The binder covers a patch of a Pseudomonas DUF4376 domain-containing protein where a short helix lies beside several strands and their loops. The patch presents tryptophan and phenylalanine rings among charged and polar side chains. The binder is a helical minibinder of 83 residues.

Target sequence: MTDKYAVALGSGAVLPERENLILQAWGDVPVSHFQDEDVLNDCSFLDLKINKWEVNKQWSAQQESEPWIRMEILRGQALEDYLQNDGEMLRHATQHEALVVVELDEGGLDIDDFLLMRLISVFSERFKVYRFCDGYQEVHEEALASLPARNAVMERLVGCW

Starting binder sequence: RRRPRSFLDERYRRRIQASVARESVERHLRAAAGDNEELRELARRLLRRFEQLLDEHEGDGRAAIAEFVDEKDRELDELRNRN

This is the structural model for those sequences.
């Protein structure tokens, strides 16, 4: 089961710029991205992939070693459609103008759960974040207290662990 | 009303993955070659080989990179064994 997260953006909230989000979450690592607009706050999606093979070529030996992290940015009608279906439990949780739904695409290794949680921890500094596990439950700061710091990202990538 | 990405997801994902993989490999090879003319020529040949692997894998960048690295490792092993 792939973990899915929802980040709630209140009225007037602005997403961090892509490059700052990456730097804060993972540091200076090679990342590929794909988005539908030039400015992240205007986007309906942002897909991110850490190119582990560029750090240590041993990563390329594992076919599912570089999953995409997919972010769907839901506003307006797309948000309403989501709240009527998959996101019903979030409708009453907080006031929100937008939701960012974050999940790993297919595949991934144990390190990818860590990489996803690093990204979630950056969002949690400014926004309420919910984890989907038989419904959405708020992710509190205590749940992230044991998460290794940003500098562990490069260490694990170099070590291929 | 926004079209669900899942309907076009597989074909669309393949095209994006292929483009991103090519850019990643090209960037890596250019960095390794630096300003050395002979290494730049080698990098161009390696990139052309990678593009062939992308075609063989129908745009699956992950699979193409895995085979690319494995192929070069095998070639290096063969060279060492000849000596």
């Amino acid at each position: 089961m792939t973990d899915k997260y929802a980040v709630a953006l209140g009225s007037g909230a602005v997403l961090p710029e892509r490059e700052n989000l990456i730097l804060q979450a993972w540091g200076d690592v090679p990342v590929s991205h794909f988005q539908d607009e030039d400015v992240l706050n205007d986007c309906s999606f942002l897909d991110l992939k850490i190119n582990k093979w560029e750090v240590n070529k041993q990563w390329s030996a594992q076919q599912e070693s570089e999953p995409w992290i997919r972010m769907e940015i839901l506003r307006g009608q797309a948000l309403e459609d989501y709240l009527q279906n998959d996101g019903e439990m979030l409708r009453h949780a907080t006031q929100h103008e937008a939701l960012v739904v974050v999940e790993l695409d297919e595949g991934g290794l144990d390190i990818d759960d860590f990489l996803l949680m690093r990204l979630i921890s950056v969002f949690s500094e400014r926004f309420k974040v919910y984890r989907f596990c038989d419904g959405y439950q708020e992710v509190h700061e205590e749940a992230l207290a044991s998460l290794p710091a940003r500098n562990a990202v490069m260490e694990r990538l170099v070590g291929c662990w | 009303r926004r079209r669900p990405r899942s309907f076009l997801d597989e074909r669309y994902r393949r095209r994006i993955q292929a483009s991103v993989a090519r850019e990643s490999v090209e960037r890596h090879l250019r960095a390794a070659a630096g300003d050395n003319e002979e290494l730049r020529e080698l990098a161009r040949r390696l990139l052309r080989r990678f593009e062939q692997l992308l075609d063989e894998h129908e745009g699956d960048g992950r699979a193409a990179i895995a085979e690319f690295v494995d192929e070069k490792d095998r070639e290096l092993d063969e060279l060492r064994n000849r000596n």

All structures and binding outcomes here are computer predictions, not measurements.

The target's helix carries W53, E54, K57 and S60, its strands carry S32, F34, D47 and R70, and its loops supply E64, W68 and D105. At the start, the binder's helix 1 rests Y12 and I16 on F34, V20 on W68, and V25 and H28 on W53. Its S24 hydrogen-bonds to E54, while R5, R13 and R27 form salt bridges with target E72, D105 and E54, respectively. From binder helix 3, R62 lies against E64, I65 against W53 and V69 against S60.

Every substitution is in the binder. Each mutant is compared with the parent, meaning the best design so far, and replaces it only by improving on it.

Problem: In which direction does I16L push predicted binding?

Solution: Downward. I16, in helix 1, lies against target F34, and with leucine the binder has no reliable modelled placement. The two side chains are equally large and hydrophobic but branch at different carbons, so shape probably matters here. The parent keeps I16.

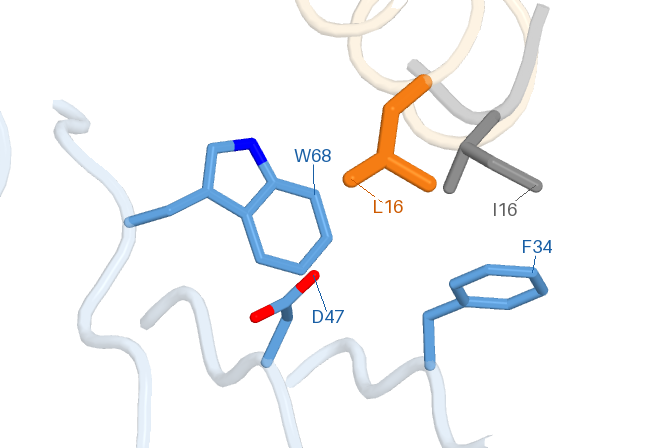
I16L near target F34, D47 and W68, with the old side chain gray, the new one orange and target residues blue. Here and below, any dashes link polar atoms that lie close in one sampled model; the text follows the consensus of the predictions, so the two can differ.

Problem: What does K72M do to the binder's computed affinity for the target?

Solution: It raises it. K72, in helix 3, has no lasting target contact, whereas methionine grazes target K57. The binder shifts, and its H28 now lies against target E54. Removing a positive charge near a target lysine may let the helices settle more comfortably. K72M is carried forward.

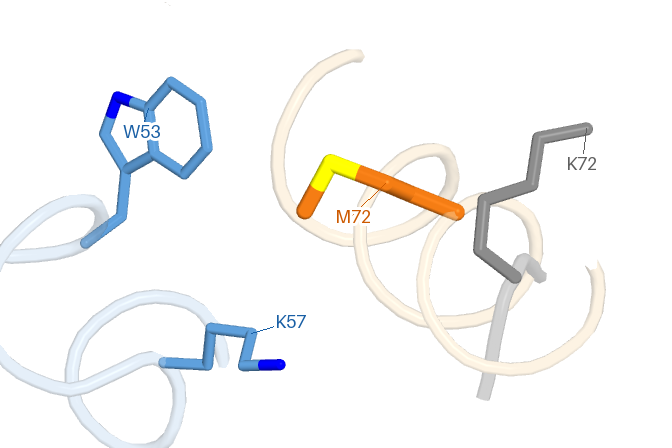
K72M near target W53 and K57, with the old binder overlaid on the new pose.

Problem: If we introduce M72L, should we expect the binder to improve?

Solution: No, expect a decline. Leucine loses the light touch on target K57, and the binder shifts. Since leucine is also uncharged, removing lysine's charge is unlikely to be the whole story at this position. Methionine's longer, flexible chain may reach where leucine cannot. M72 stays.

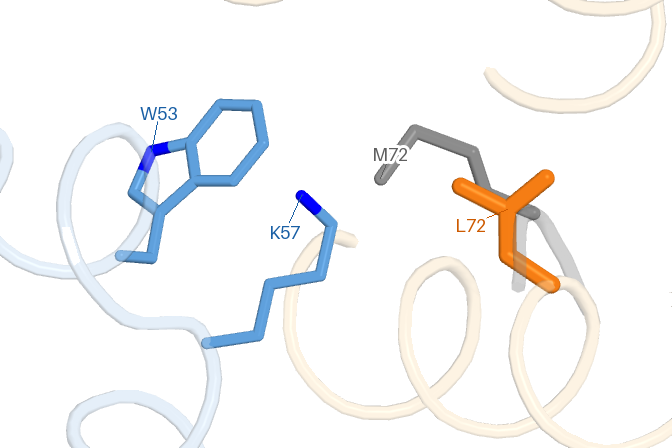
M72L beside target W53 and K57.

Problem: Would L8K leave the modelled binder holding the target any differently from the parent?

Solution: No, essentially no differently. Neither leucine nor lysine at this helix 1 position keeps in contact with the target, so the added charge has no evident partner. The parent stands.

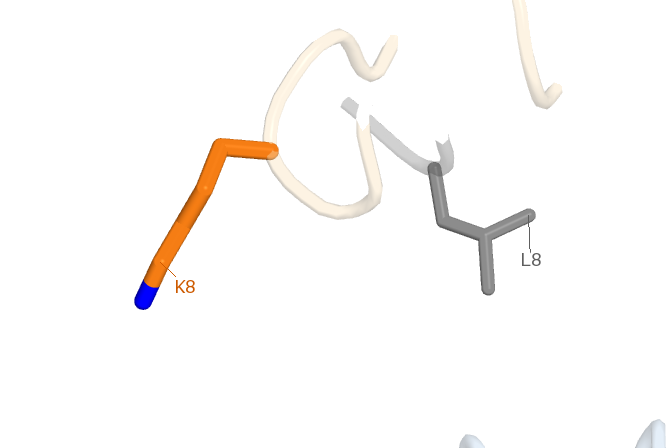
L8K, with the old binder overlaid on the new pose and no target residue near enough to draw.

Problem: Is R3K predicted to make the binder stickier toward the target?

Solution: No, binding is likely unchanged. The substitution preserves a positive charge near the start of helix 1, and neither side chain engages the target consistently. R3 remains.

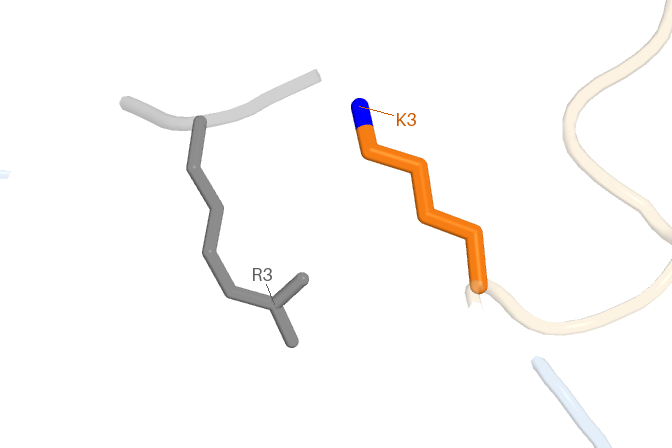
R3K, with the old binder superimposed on the new pose and no target residue in drawing range.

Problem: What is the expected affinity change for the S24H mutant?

Solution: A large decrease. In the parent, S24 of helix 1 lightly touches target S32, N51, W53 and E54. With histidine, no dependable binding arrangement emerges. A ring probably cannot fit the narrow space that serine occupies, so the mutant is dropped.

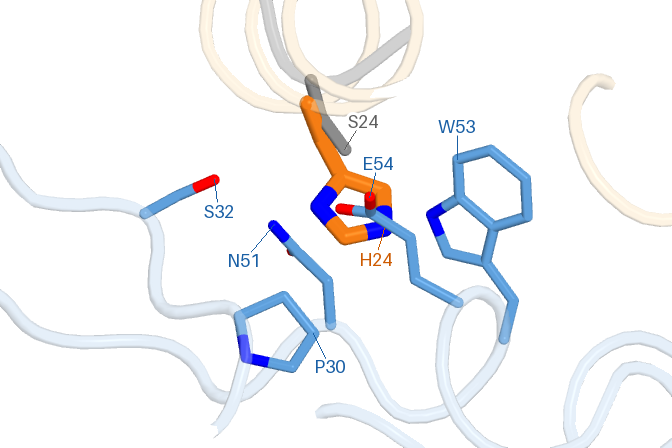
S24H overlaid on the parent's pose, among target P30, S32, N51, W53 and E54.

Problem: In which direction does H28F push modelled binding?

Solution: Upward. H28, in helix 1, lies against target W53 and E54 and hydrogen-bonds to E54. Phenylalanine gives up that bond but keeps both packing partners and also reaches target K57. Binder S24 gains a hydrogen bond to W53. A nonpolar ring seems to suit the tryptophan and the neighboring side-chain carbons well enough to outweigh the lost bond. H28F joins K72M in the parent.

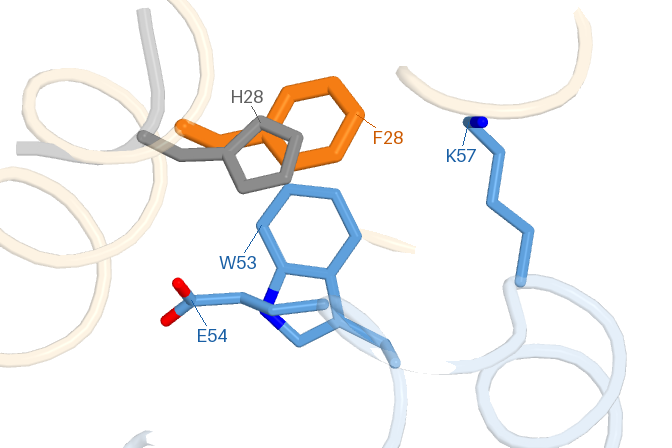
H28F with target W53, E54 and K57.

Problem: What does V25E do to predicted affinity?

Solution: It lowers it sharply. V25, in helix 1, rests on target W53, and the glutamate mutant cannot be placed with confidence. The likely cause is the cost of burying a negative charge against a largely nonpolar ring. V25 is retained.

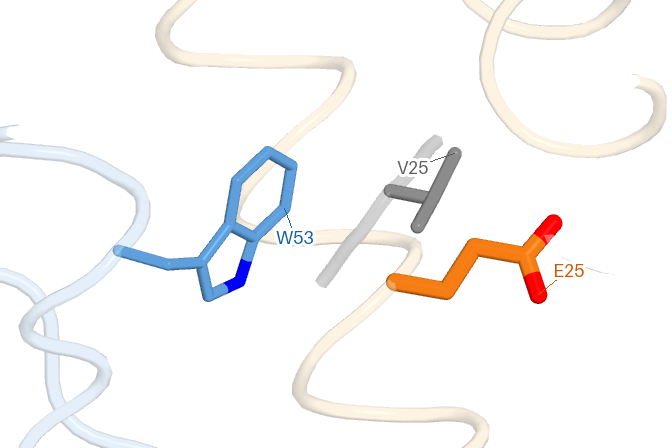
V25E overlaid on the parent's pose, beside target W53.

Problem: If we introduce P4H, should we expect an improvement?

Solution: No, expect no meaningful change. P4, early in helix 1, only brushes target E72, and histidine makes no persistent contact. Binder R3, which lies against E72 in the current parent, also loses that contact. Both appear dispensable, and the parent stands.

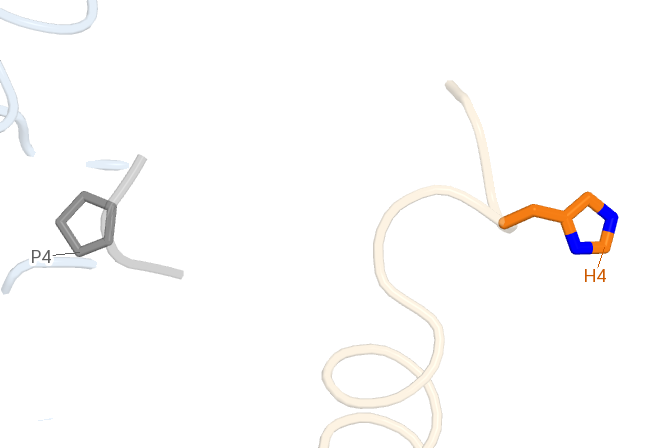
P4H, with the old binder overlaid on the new pose and no target residue close enough to show.

Problem: Would L8A make the predicted binding any different from the parent's?

Solution: No, it is much the same. Alanine, like leucine, has no stable target contact. Elsewhere, binder R3 leaves target E72, and binder R5 loses both a salt bridge to target D47 and its proximity to the like-charged target R70. Those changes may offset each other, or may simply matter little. L8 stays.

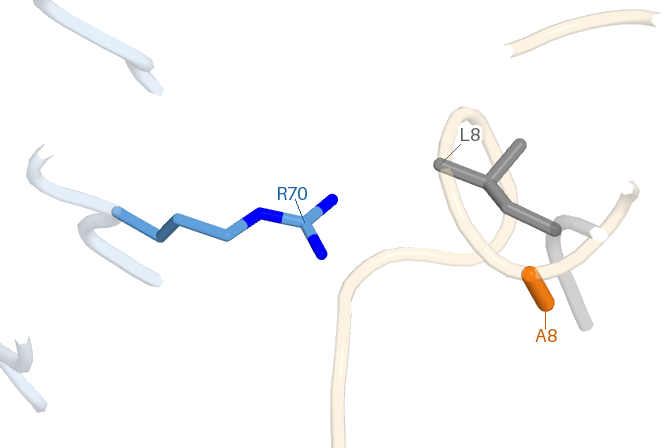
L8A with target R70.

Problem: Is R1D likely to make the modelled binder stickier?

Solution: No, it is likely unchanged. This reverses a charge in the binder's terminal loop, where neither residue holds onto the target. The contact between binder R3 and target E72 again disappears without apparent cost. The substitution is not kept.

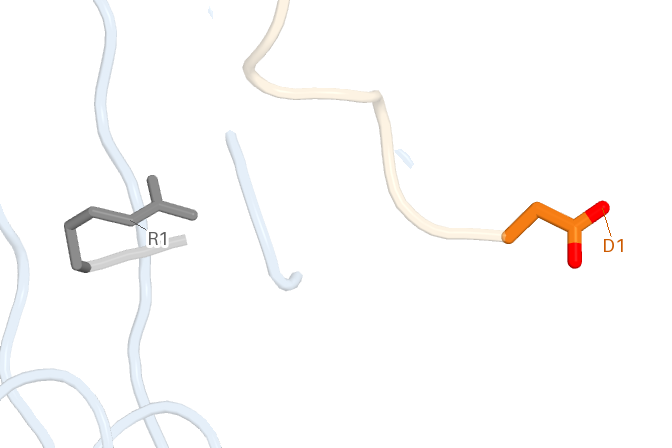
R1D, with the old binder superimposed on the new pose and no target residue nearby to draw.

Problem: What is the expected affinity change for the S24T mutant?

Solution: A large decrease. S24 now hydrogen-bonds to target W53 and E54. Threonine also offers a hydroxyl, yet the mutant has no convincing placement. As with histidine, crowding is a reasonable inference: even an extra methyl group may be too much. S24 stays.

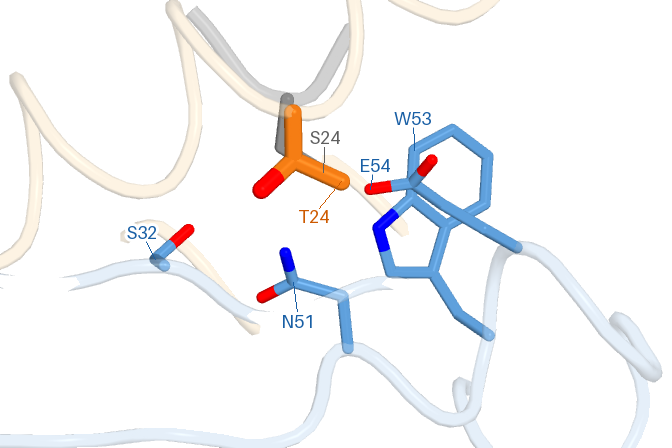
S24T overlaid on the parent's pose, among target S32, N51, W53 and E54.

Problem: In which direction does D73S push computed binding?

Solution: Nowhere; it stays put. D73, in helix 3, just reaches target K57, and serine loses that touch, while binder R3 lets go of target E72. Opposite charges attract, but this glancing encounter seems to contribute little. The parent keeps D73.

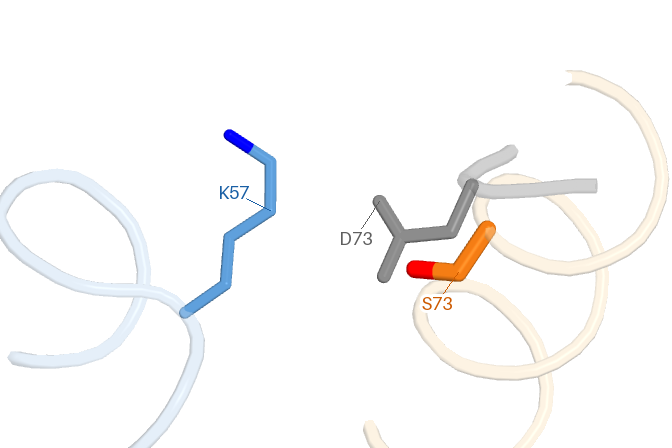
D73S near target K57.

Problem: What does R62K do to the binder's predicted affinity?

Solution: Nothing meaningful; it holds steady. Binder R62, in helix 3, skims target S60, Q62 and Q63. Lysine lies against Q63 and hydrogen-bonds to S65 and the backbone of Q62. The binder shifts, and its R3 loses target E72. The new bonds bring no net gain, perhaps because water serves these polar groups equally well. R62 remains.

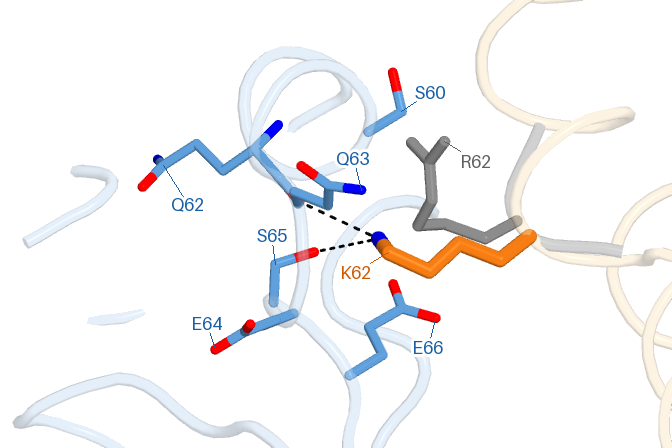
R62K beside target S60, Q62, Q63, E64, S65 and E66.

Problem: If we introduce V20A, should we expect the binder to improve?

Solution: Yes, improvement is expected. V20, in helix 1, presses on target S32 and W68, while alanine retains only W68. The binder shifts: its Y12 now lies against and hydrogen-bonds to target D47, its I16 gains target W68, and its R3 leaves target E72. The smaller side chain plausibly lets the helix seat better, so its neighbors gain more than this position loses. V20A joins K72M/H28F in the parent.

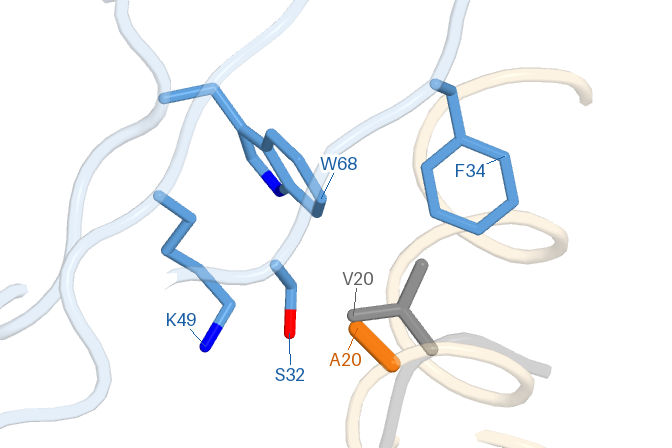
V20A with target S32, F34, K49 and W68.

Problem: Would P4H leave this new parent's modelled binding any different?

Solution: No, essentially no different. Here P4 has no regular target contact, and histidine only grazes target E106. As before, this end of helix 1 appears to count for little. P4 stays.

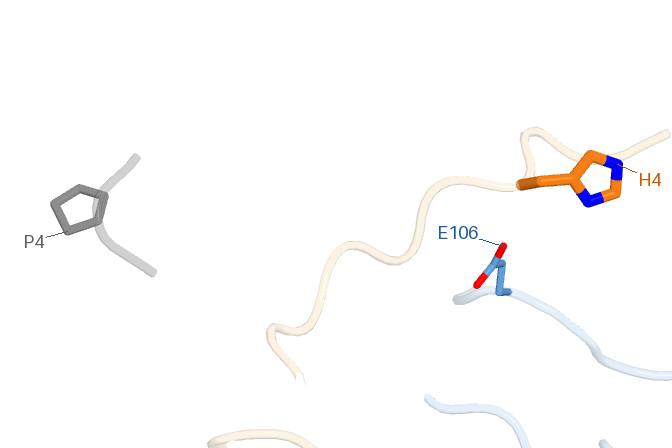
P4H near target E106, with the old binder overlaid on the new pose.

Problem: Is S24L predicted to make the binder stickier toward the target?

Solution: No, it is likely less sticky. S24 nestles against target W53 and hydrogen-bonds to W53 and E54. The leucine mutant adopts a different pose, in which position 24 has no sustained target contact. Leucine lacks the hydroxyl and, like histidine and threonine, is larger than serine, so a poor fit could explain all three outcomes. S24 is retained.

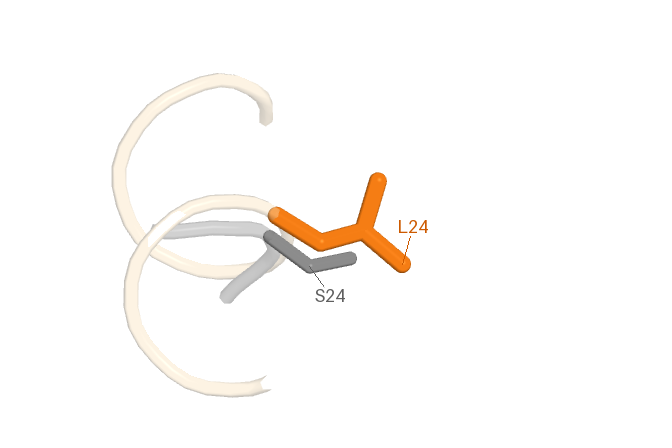
S24L, with the old binder overlaid on the new pose and no target residue close enough to draw.

The best design overall is V20A/H28F/K72M. It is predicted to bind far better than the starting design, and its interface is modelled with confidence.

Final binder sequence: RRRPRSFLDERYRRRIQASAARESVERFLRAAAGDNEELRELARRLLRRFEQLLDEHEGDGRAAIAEFVDEMDRELDELRNRN

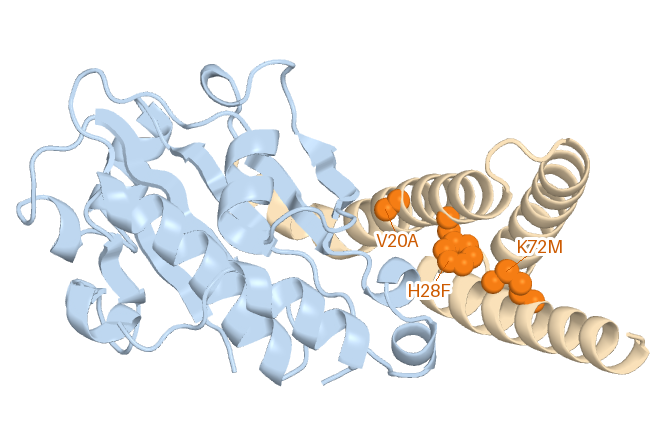
The final complex, with the target pale blue, the binder pale orange and the side chains that differ from the start as orange spheres.

The predictions favor a binder that surrounds target W53 with nonpolar side chains: V25 and F28 from helix 1, and I65 and V69 from helix 3, with V69 also reaching target K57 and S60. Avoid burying a charge at binder position 25. Keep a small serine at 24, where it can hydrogen-bond to target W53 and E54, since every larger replacement tried fares worse. At 72, near target K57, methionine is preferred to lysine or leucine, although it is not among the final design's steady contacts.

Over target F34 and W68, the predictions favor close fit over added bulk: isoleucine rather than leucine at binder position 16, and alanine rather than valine at 20. In that arrangement, binder S19 rests on F34 and Y12 hydrogen-bonds to target D47.

Salt bridges complete the modelled interface, joining binder R13 to target D105, R27 to E54 and D73 to K57. The first two are not tested by substitution, and D73 is replaceable in an earlier parent. The substitutions tried at binder positions 1, 3, 4, 8 and 62 make little difference, so the predictions favor attention to side-chain size and shape around the target's aromatic rings.